Designing an antibody against a plant yippee-like protein

The surface this antibody covered on a yippee-like protein from flowering plants was a patchwork of short strand segments and loops. It mixed a small hydrophobic stretch and a tyrosine with asparagines, cysteines and a cluster of charged side chains. All structures here were computed, and every effect on binding is a prediction rather than a measurement.

Target sequence: MAEVVGPRIYSCYNCRNHVCLHDDIISKAFQGRHGRAFLFSHAMNIVVGPKEDRQLMTGLHTVADIYCGDCREVLGWKYERAYEETQKYKEGKFIFEKSKITKENW

Starting antibody variable domains: VH: EVQLVQSGAEVKKPGASVKVSCKASGYTFTKDALYWVRQAPGQGLEWIGEIMPKLERTNFNEKFKSRATLTVDTSTSTAYLELSSLRSEDTAVYYCARLGNPYYWGQGTLVTVSS VL: DIQMTQSPSSLSASVGDRVTITCKASQNIFTTLAWFQQKPGKAPKGLIYSATRLQSGVPSRFSGSGSGTDFTLTISSLQPEDFATYYCQQTGSLVITFGQGTKVEIK

Structure prediction before any mutation:
């Protein structure tokens, strides 16, 4: 009989609050300010900050920084809007910088 | 060992300003956000706003946004709340608290606004 | 703003009773909820953070449960020193809000 294993959780690097799941990774091919970043379909226990426009290599985007819901450390950003049609798959999705999250017991 | 020690009670007239201090010890001051809460006599807790000391980023309850200023001095590990244009309904105990896990609260500062 | 609604607003109970206080959020806050105890004339004291995590030094008779919108603080065996007002708080939005409080009186 196989043992049931819970989800693979990432936690906030600062306070260990649970913020995203490994199974929700869409892409590992992103870059943040502090190294590699992963695109996630879902986030938990985070707060979405004020919107701002950014001109990226892939075109204009509206993004918002995301903060840990417990300690308010900046963990990445949310794509609020992508103006290029080929980039619209990012809308509503979350970037977590790899240096800002840690594996919770896995 | 985490402690938040606030400045003493204040008596102010309507229209004045007050500045309450909150000195932190027992943790890395820039690691965690601080927030301010007030409690009018016999009332519940009302959040005023927060400051993230490392970034000096603030968020406010809209009710206070035009009158409240939050600052920090990282060299002394001290946070400040300044509330201007005081009215009698601003009479309350003002608390600072460390936001995060776990929570720690200052002892409170009574601010009395009367003519 | 996220509204936090506590029930009941007050209760009376005997030493040894199991006491349950609920807190409902007007929208999903996942587990970004804390519980505080406040005794008359004192600053609030942290009990529970992240909905279920007991703060160090808090007696194990206190526990928190729930996620999403429905949260519960439980005192498994009420003690005389538990006479206080209890507040929930959400941090799942930029604006932090508290419940209105629940006063617990010991018979």
């Amino acid at each position: 009989m196989a043992e049931v294993v819970g989800p693979r959780i990432y936690s906030c690097y600062n306070c260990r609050n649970h913020v995203c799941l490994h199974d929700d990774i869409i892409s590992k091919a992103f870059q943040g300010r502090h190294g590699r970043a992963f695109l996630f379909s879902h986030a938990m226990n985070i707060v979405v900050g004020p919107k701002e426009d950014r001109q990226l290599m892939t075109g204009l985007h509206t993004v918002a920084d995301i903060y840990c819901g417990d300690c308010r450390e900046v963990l990445g950003w949310k794509y609020e809007r992508a103006y290029e049609e080929t980039q619209k798959y990012k809308e509503g999705k979350f970037i977590f910088e790899k240096s800002k999250i840690t594996k919770e017991n896995w | 060992e985490v402690q938040l020690v606030q400045s003493g009670a204040e008596v102010k007239k309507p229209g004045a300003s007050v500045k309450v201090s909150c000195k932190a010890s027992g943790y890395t001051f820039t690691k965690d956000a601080l927030y301010w809460v007030r409690q009018a006599p016999g009332q519940g807790l009302e959040w005023i706003g927060e400051i993230m000391p490392k970034l000096e980023r603030t968020n406010f309850n809209e009710k206070f946004k035009s009158r409240a200023t939050l600052t920090v001095d990282t060299s002394t590990s001290t946070a400040y709340l300044e509330l201007s244009s005081l009215r009698s309904e601003d009479t309350a105990v003002y608390y600072c608290a460390r936001l995060g896990n776990p929570y720690y609260w200052g002892q409170g500062t009574l601010v009395t606004v009367s003519s | 703003d996220i509204q936090m609604t506590q029930s009941p607003s007050s209760l009376s109970a005997s030493v040894g009773d199991r006491v349950t206080i609920t807190c409902k959020a007007s929208q999903n806050i996942f587990t970004t909820l804390a519980w505080f105890q406040q005794k008359p004339g004192k600053a609030p004291k942290g009990l529970i953070y992240s909905a279920t995590r007991l703060q160090s030094g808090v007696p194990s008779r206190f526990s928190g449960s729930g996620s999403g919108t429905d949260f519960t603080l439980t005192i498994s065996s009420l003690q005389p020193e538990d006479f206080a007002t209890y507040y929930c708080q959400q941090t799942g939005s930029l604006v932090i809000t508290f419940g209105q409080g629940t006063k617990v009186e010991i018979k």

Heavy and light chain residues carry the prefixes H: and L:, and target residues have none. Numbering is sequential along each chain.

In the starting model, H:E50 formed a salt bridge with R72, while H:L99 and L:I96 packed against that arginine. The light chain covered M44, N45, V47 and G69, and the heavy chain reached N14 and Y67. Each step modified the best design so far, called the reference, and was compared with it.

Step 1 combined H:R57Y with H:L99N, and the predicted effect was negative. In CDR-H2, H:R57 had made a salt bridge to D65 and a hydrogen bond to Y67; tyrosine kept only the packing against Y67. In CDR-H3, the polar asparagine gave up leucine's snug fit against C71 and R72. New backbone hydrogen bonds from L:T91 and L:L94 to R72 apparently did not compensate.

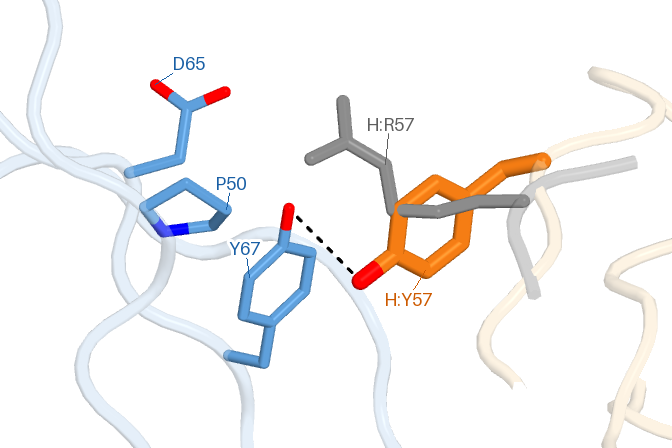
H:R57Y near P50, D65 and Y67, with the old side chain gray, the new one orange and target residues blue. Each close-up shows one of several predicted models, with close polar atoms joined by dashes; the text follows the consensus of the predictions, so the two can differ.

Step 2 introduced H:N59F and H:L99I, and the modelled interface improved. The CDR-H2 asparagine had only grazed R72, whereas phenylalanine settled against Y67, a natural partner for an aromatic ring. Isoleucine preserved the nonpolar contact with C71 and R72, and the backbone bonds from L:T91 and L:L94 appeared again. The added packing was a plausible benefit, though neither change was tested alone. Both entered the reference.

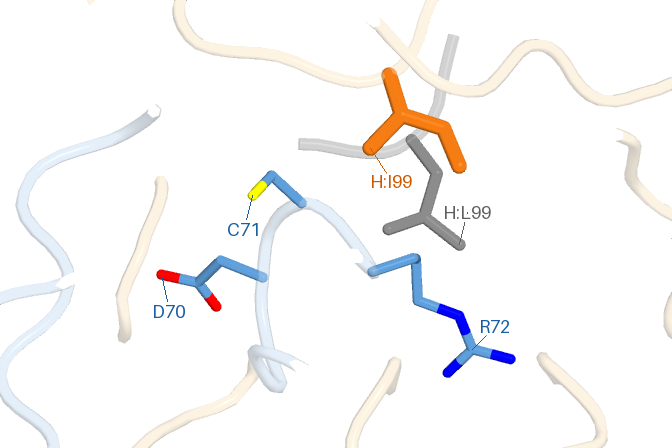
H:L99I beside D70, C71 and R72.

Step 3 paired H:I99D with L:F30Y and was predicted to diminish binding sharply. H:I99 had rested on C71 and R72, and L:F30, in CDR-L1, on M44 and N45. The variant could not be placed reliably, leaving its contacts unknown. Burying an aspartate in a nonpolar spot near D70 could be costly, even with an arginine nearby.

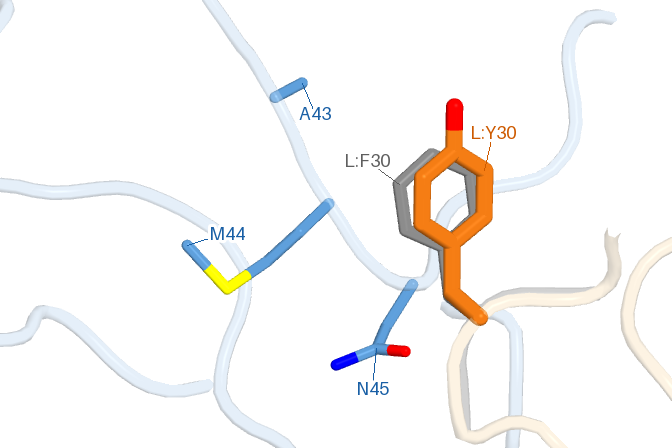
L:F30Y near A43, M44 and N45, with the variant overlaid on the earlier design's pose.

With L:I29L and L:T91P in step 4, the modelled interaction got much weaker. Either residue at L:29 merely brushed N45. Proline in CDR-L3 retained the backbone bond to R72 but lost threonine's hydrogen bond to the G69 backbone. Although the heavy chain gained contacts elsewhere, H:I99 left C71, and L:F30 and L:T32 stopped packing on N45, suggesting that the fit had shifted.

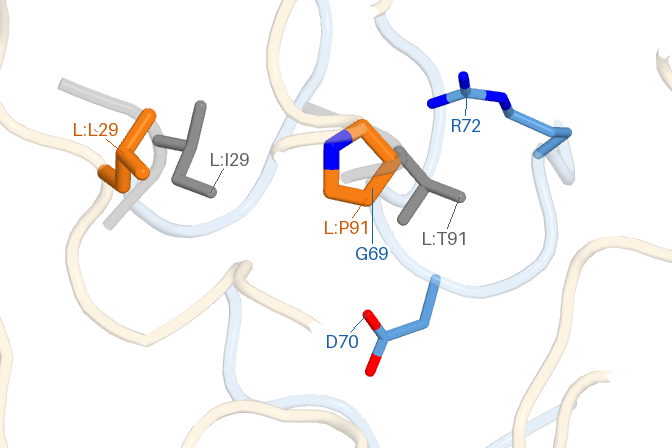
L:T91P and L:I29L, shown with G69, D70 and R72.

Step 5 joined L:F30Y to L:Y49T, and the predicted effect was positive. Tyrosine covered M44 and N45 as phenylalanine had. The framework residue L:Y49 had only skimmed D70, and threonine made no lasting contact, but L:R53 gained a hydrogen bond to the C15 backbone. Removing a bulky ring may have let that arginine settle. The result also pointed to H:I99D as the likelier problem in step 3.

Both changes were carried forward. In this new reference, H:K31 and H:D32 hydrogen bonded to N14, H:I99 packed on C71, and H:R57 simply lay against Y67.

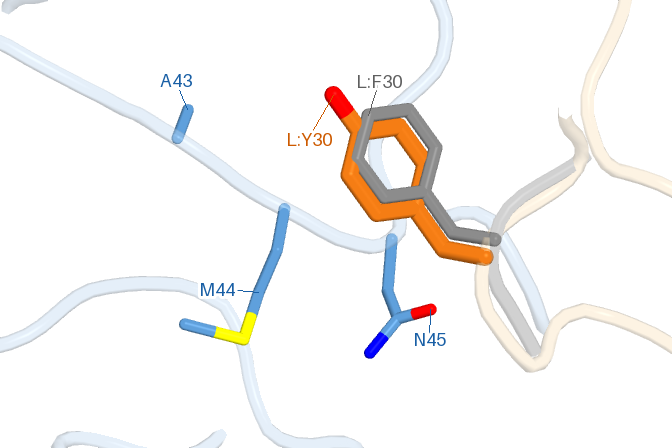
L:F30Y alongside A43, M44 and N45.

Step 6 tried H:R57S with the reversal L:Y30F, which together were predicted to be harmful. Serine was too short to maintain arginine's contact with Y67, while phenylalanine still covered M44 and N45. The lost packing was the more visible explanation, but the missing tyrosine hydroxyl could also have mattered.

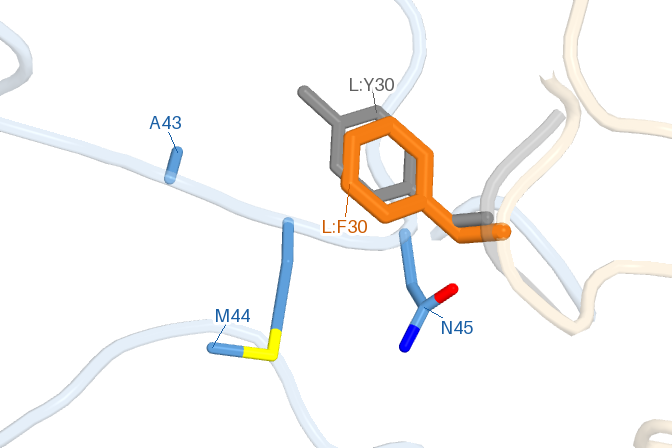
L:Y30F next to A43, M44 and N45.

After H:D32G and L:L94T in step 7, the modelled interface deteriorated. In CDR-H1, glycine exchanged the hydrogen bond to N14 for a backbone bond to E73, and H:K31 lost its N14 bond too. L:L94 had lain across V47, G49 and P50 while bonding to R72 through its backbone. The smaller, more polar threonine made only glancing contacts, probably a poor match for that hydrophobic patch. L:Y30 also came off M44.

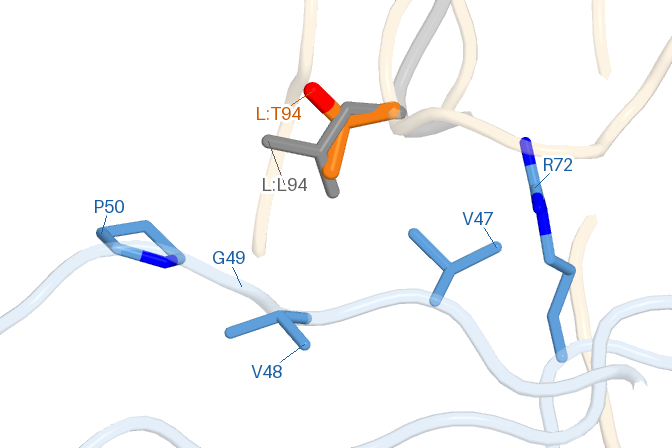
L:L94T with V47, V48, G49, P50 and R72.

Step 8, H:D32V plus H:I99L, was predicted to diminish binding. Valine's side chain could not hydrogen bond to N14, and the bond from H:K31 vanished again. Leucine packed on R72 where isoleucine had packed on C71, so even moving a branch point altered the contact. Either difference might have contributed.

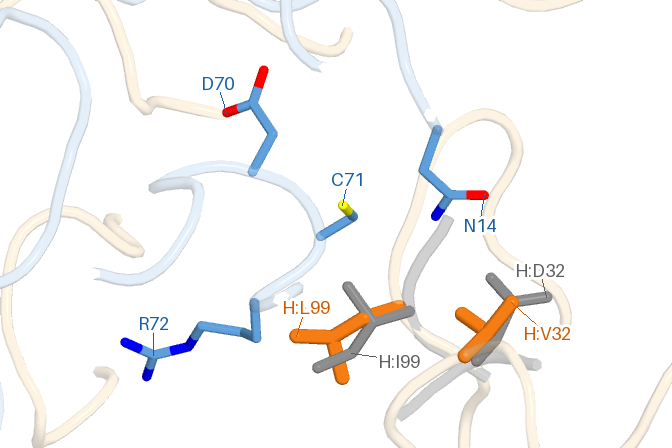
H:I99L and H:D32V, shown with N14, D70, C71 and R72.

Step 9 made two CDR-L3 changes, L:L94H and L:I96V, and the predicted effect was strongly negative. Histidine kept P50 but lost V47, G49 and the backbone bond to R72. Valine, one carbon shorter than isoleucine, hardly reached R72. L:Y30 and L:T32 shed some packing too, and new heavy chain contacts seemingly could not replace the close nonpolar fit of this loop.

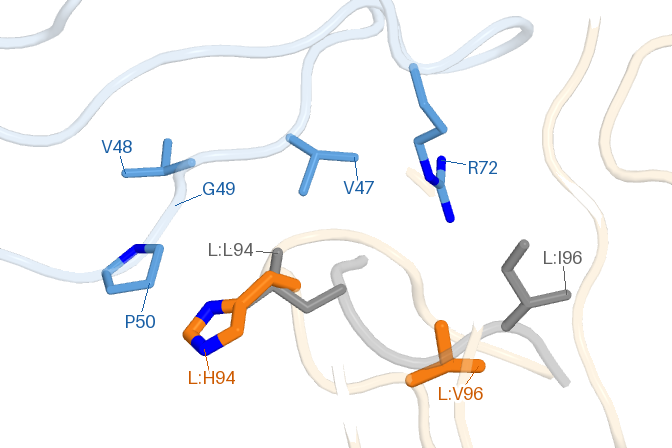
L:L94H and L:I96V near V47, V48, G49, P50 and R72.

In step 10, H:D32Y and L:R53V made the modelled interaction weaker. Tyrosine scarcely met N14, and H:K31 went from hydrogen bonding with that residue to merely packing against it. In CDR-L2, L:R53 had lain along R16 and bonded to the backbone of C15 and R16. Valine had neither the reach nor the hydrogen bond donors for that job.

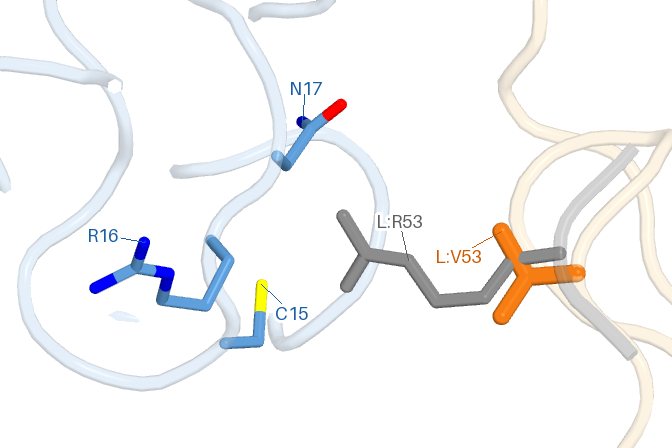
L:R53V beside C15, R16 and N17.

Step 11 changed CDR-H2 with H:E50L and H:F59P, a pair predicted to be very harmful. No trustworthy arrangement of the complex emerged. Leucine could not supply the salt bridge to R72, and proline removed the ring that had rested on Y67 while possibly distorting the backbone. Either could explain the result.

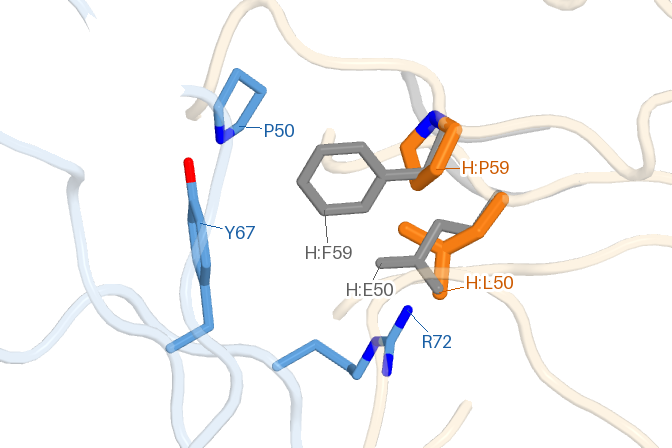
H:E50L and H:F59P near P50, Y67 and R72, with the variant overlaid on the earlier design's pose.

With L:T31Q and L:T91Y in step 12, the modelled interface deteriorated severely. L:T31 had held N45 through both backbone and side chain, and L:T91 had bonded to G69 and R72. The variant's position was too uncertain to read new contacts, but both replacements were larger and may not have fitted where a compact hydroxyl had served.

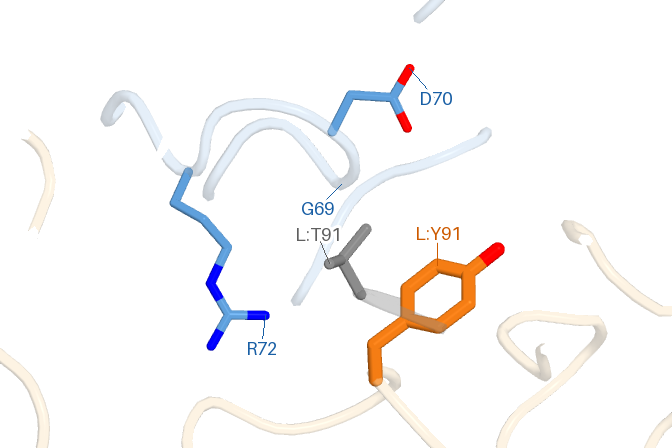
L:T91Y with G69, D70 and R72.

For step 13, H:R57K with H:I99L, the predicted effect was negative. Lysine kept the packing on Y67 and even added a hydrogen bond to it. As in step 8, however, leucine moved the H:99 contact from C71 to R72, and H:K31 lost its bond to N14. The repetition hinted that isoleucine suited this spot better, without isolating its effect.

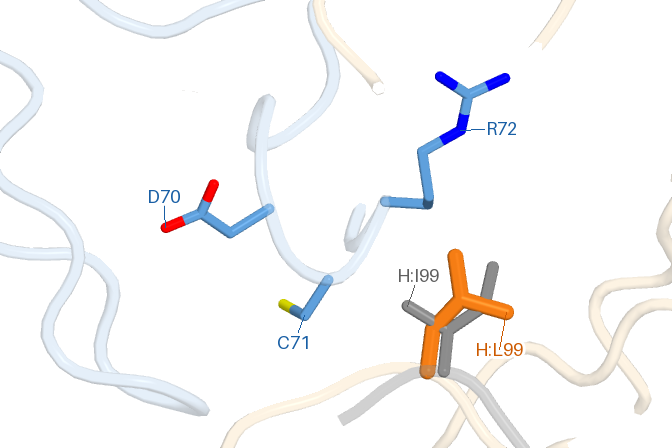
H:I99L near D70, C71 and R72.

Step 14 combined L:S50R and L:R53Y in CDR-L2 and was predicted to be harmless, leaving binding about the same. Tyrosine surrendered the contacts with C15 and R16 and only brushed H18. The new arginine lost serine's hydrogen bond to D70, but bonded to the R16 backbone and packed on R16, N17 and D70. One arginine seemed to stand in for the other, although H:D32 lost its N14 bond. The reference was kept.

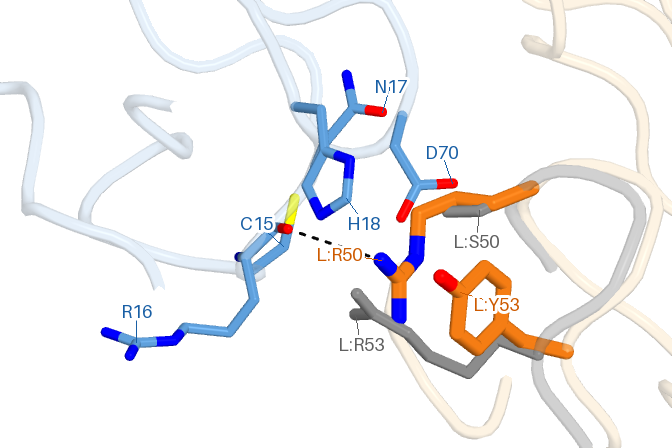
L:S50R and L:R53Y among C15, R16, N17, H18 and D70.

Step 15 brought together H:R57Y and L:S93T, and the modelled interaction got weaker. Tyrosine stayed against Y67 and added a hydrogen bond to the R72 backbone, while threonine in CDR-L3 preserved serine's backbone bond to R72. Apart from H:K31 losing its bond to N14, the contacts offered little explanation.

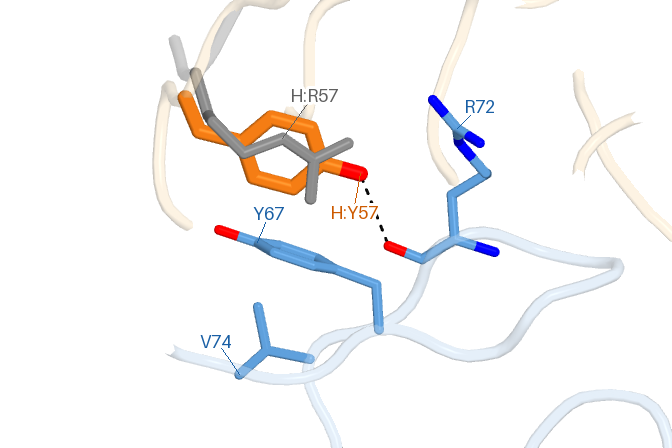
H:R57Y alongside Y67, R72 and V74.

In step 16, H:D32E and H:E50R were predicted to diminish binding greatly. The models gave no dependable placement. Glutamate lengthened the side chain that had bonded to N14, while arginine put a positive charge where R72's acidic partner had been. Repulsion was a likely cause, consistent with step 11, though H:E50 was never changed alone.

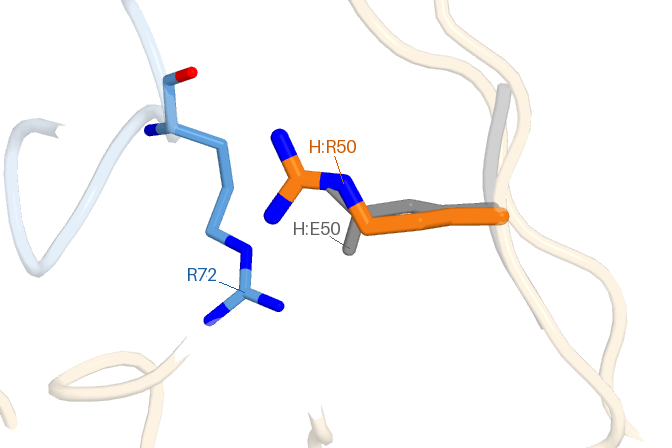
H:E50R near R72, with the variant overlaid on the earlier design's pose.

The best design overall was the one from step 5, carrying H:N59F, H:L99I, L:F30Y and L:Y49T. Its interface was modelled with confidence, and it was predicted to bind better than the starting antibody.

Final sequences: VH: EVQLVQSGAEVKKPGASVKVSCKASGYTFTKDALYWVRQAPGQGLEWIGEIMPKLERTFFNEKFKSRATLTVDTSTSTAYLELSSLRSEDTAVYYCARIGNPYYWGQGTLVTVSS VL: DIQMTQSPSSLSASVGDRVTITCKASQNIYTTLAWFQQKPGKAPKGLITSATRLQSGVPSRFSGSGSGTDFTLTISSLQPEDFATYYCQQTGSLVITFGQGTKVEIK

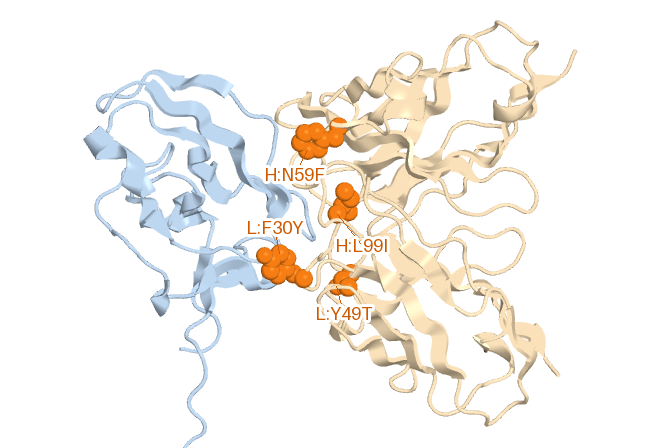
The final complex, with the target pale blue, the antibody pale orange and side chains that differ from the start as orange spheres.

Because changes came in pairs, the preferences of individual positions remained inferences. The predictions favored surrounding R72 with an acid at H:50, isoleucine at L:96 and backbone hydrogen bonds from CDR-L3. They also favored nonpolar cover: isoleucine at H:99 for C71, leucine at L:94 for V47, G49 and P50, phenylalanine at H:59 with arginine at H:57 for Y67, and an aromatic ring at L:30 for M44 and N45.

For the polar contacts, they favored compact threonines at L:31 and L:91 facing N45 and G69, aspartate at H:32 beside H:K31 for N14, and an arginine reaching the R16 backbone from L:53 or possibly L:50. They argued against removing the charge at H:50, placing polar residues at H:99 or L:94, and putting proline or a bulky ring at L:91. An extra hydrogen bond was not enough to make a better design when established contacts were lost along the way.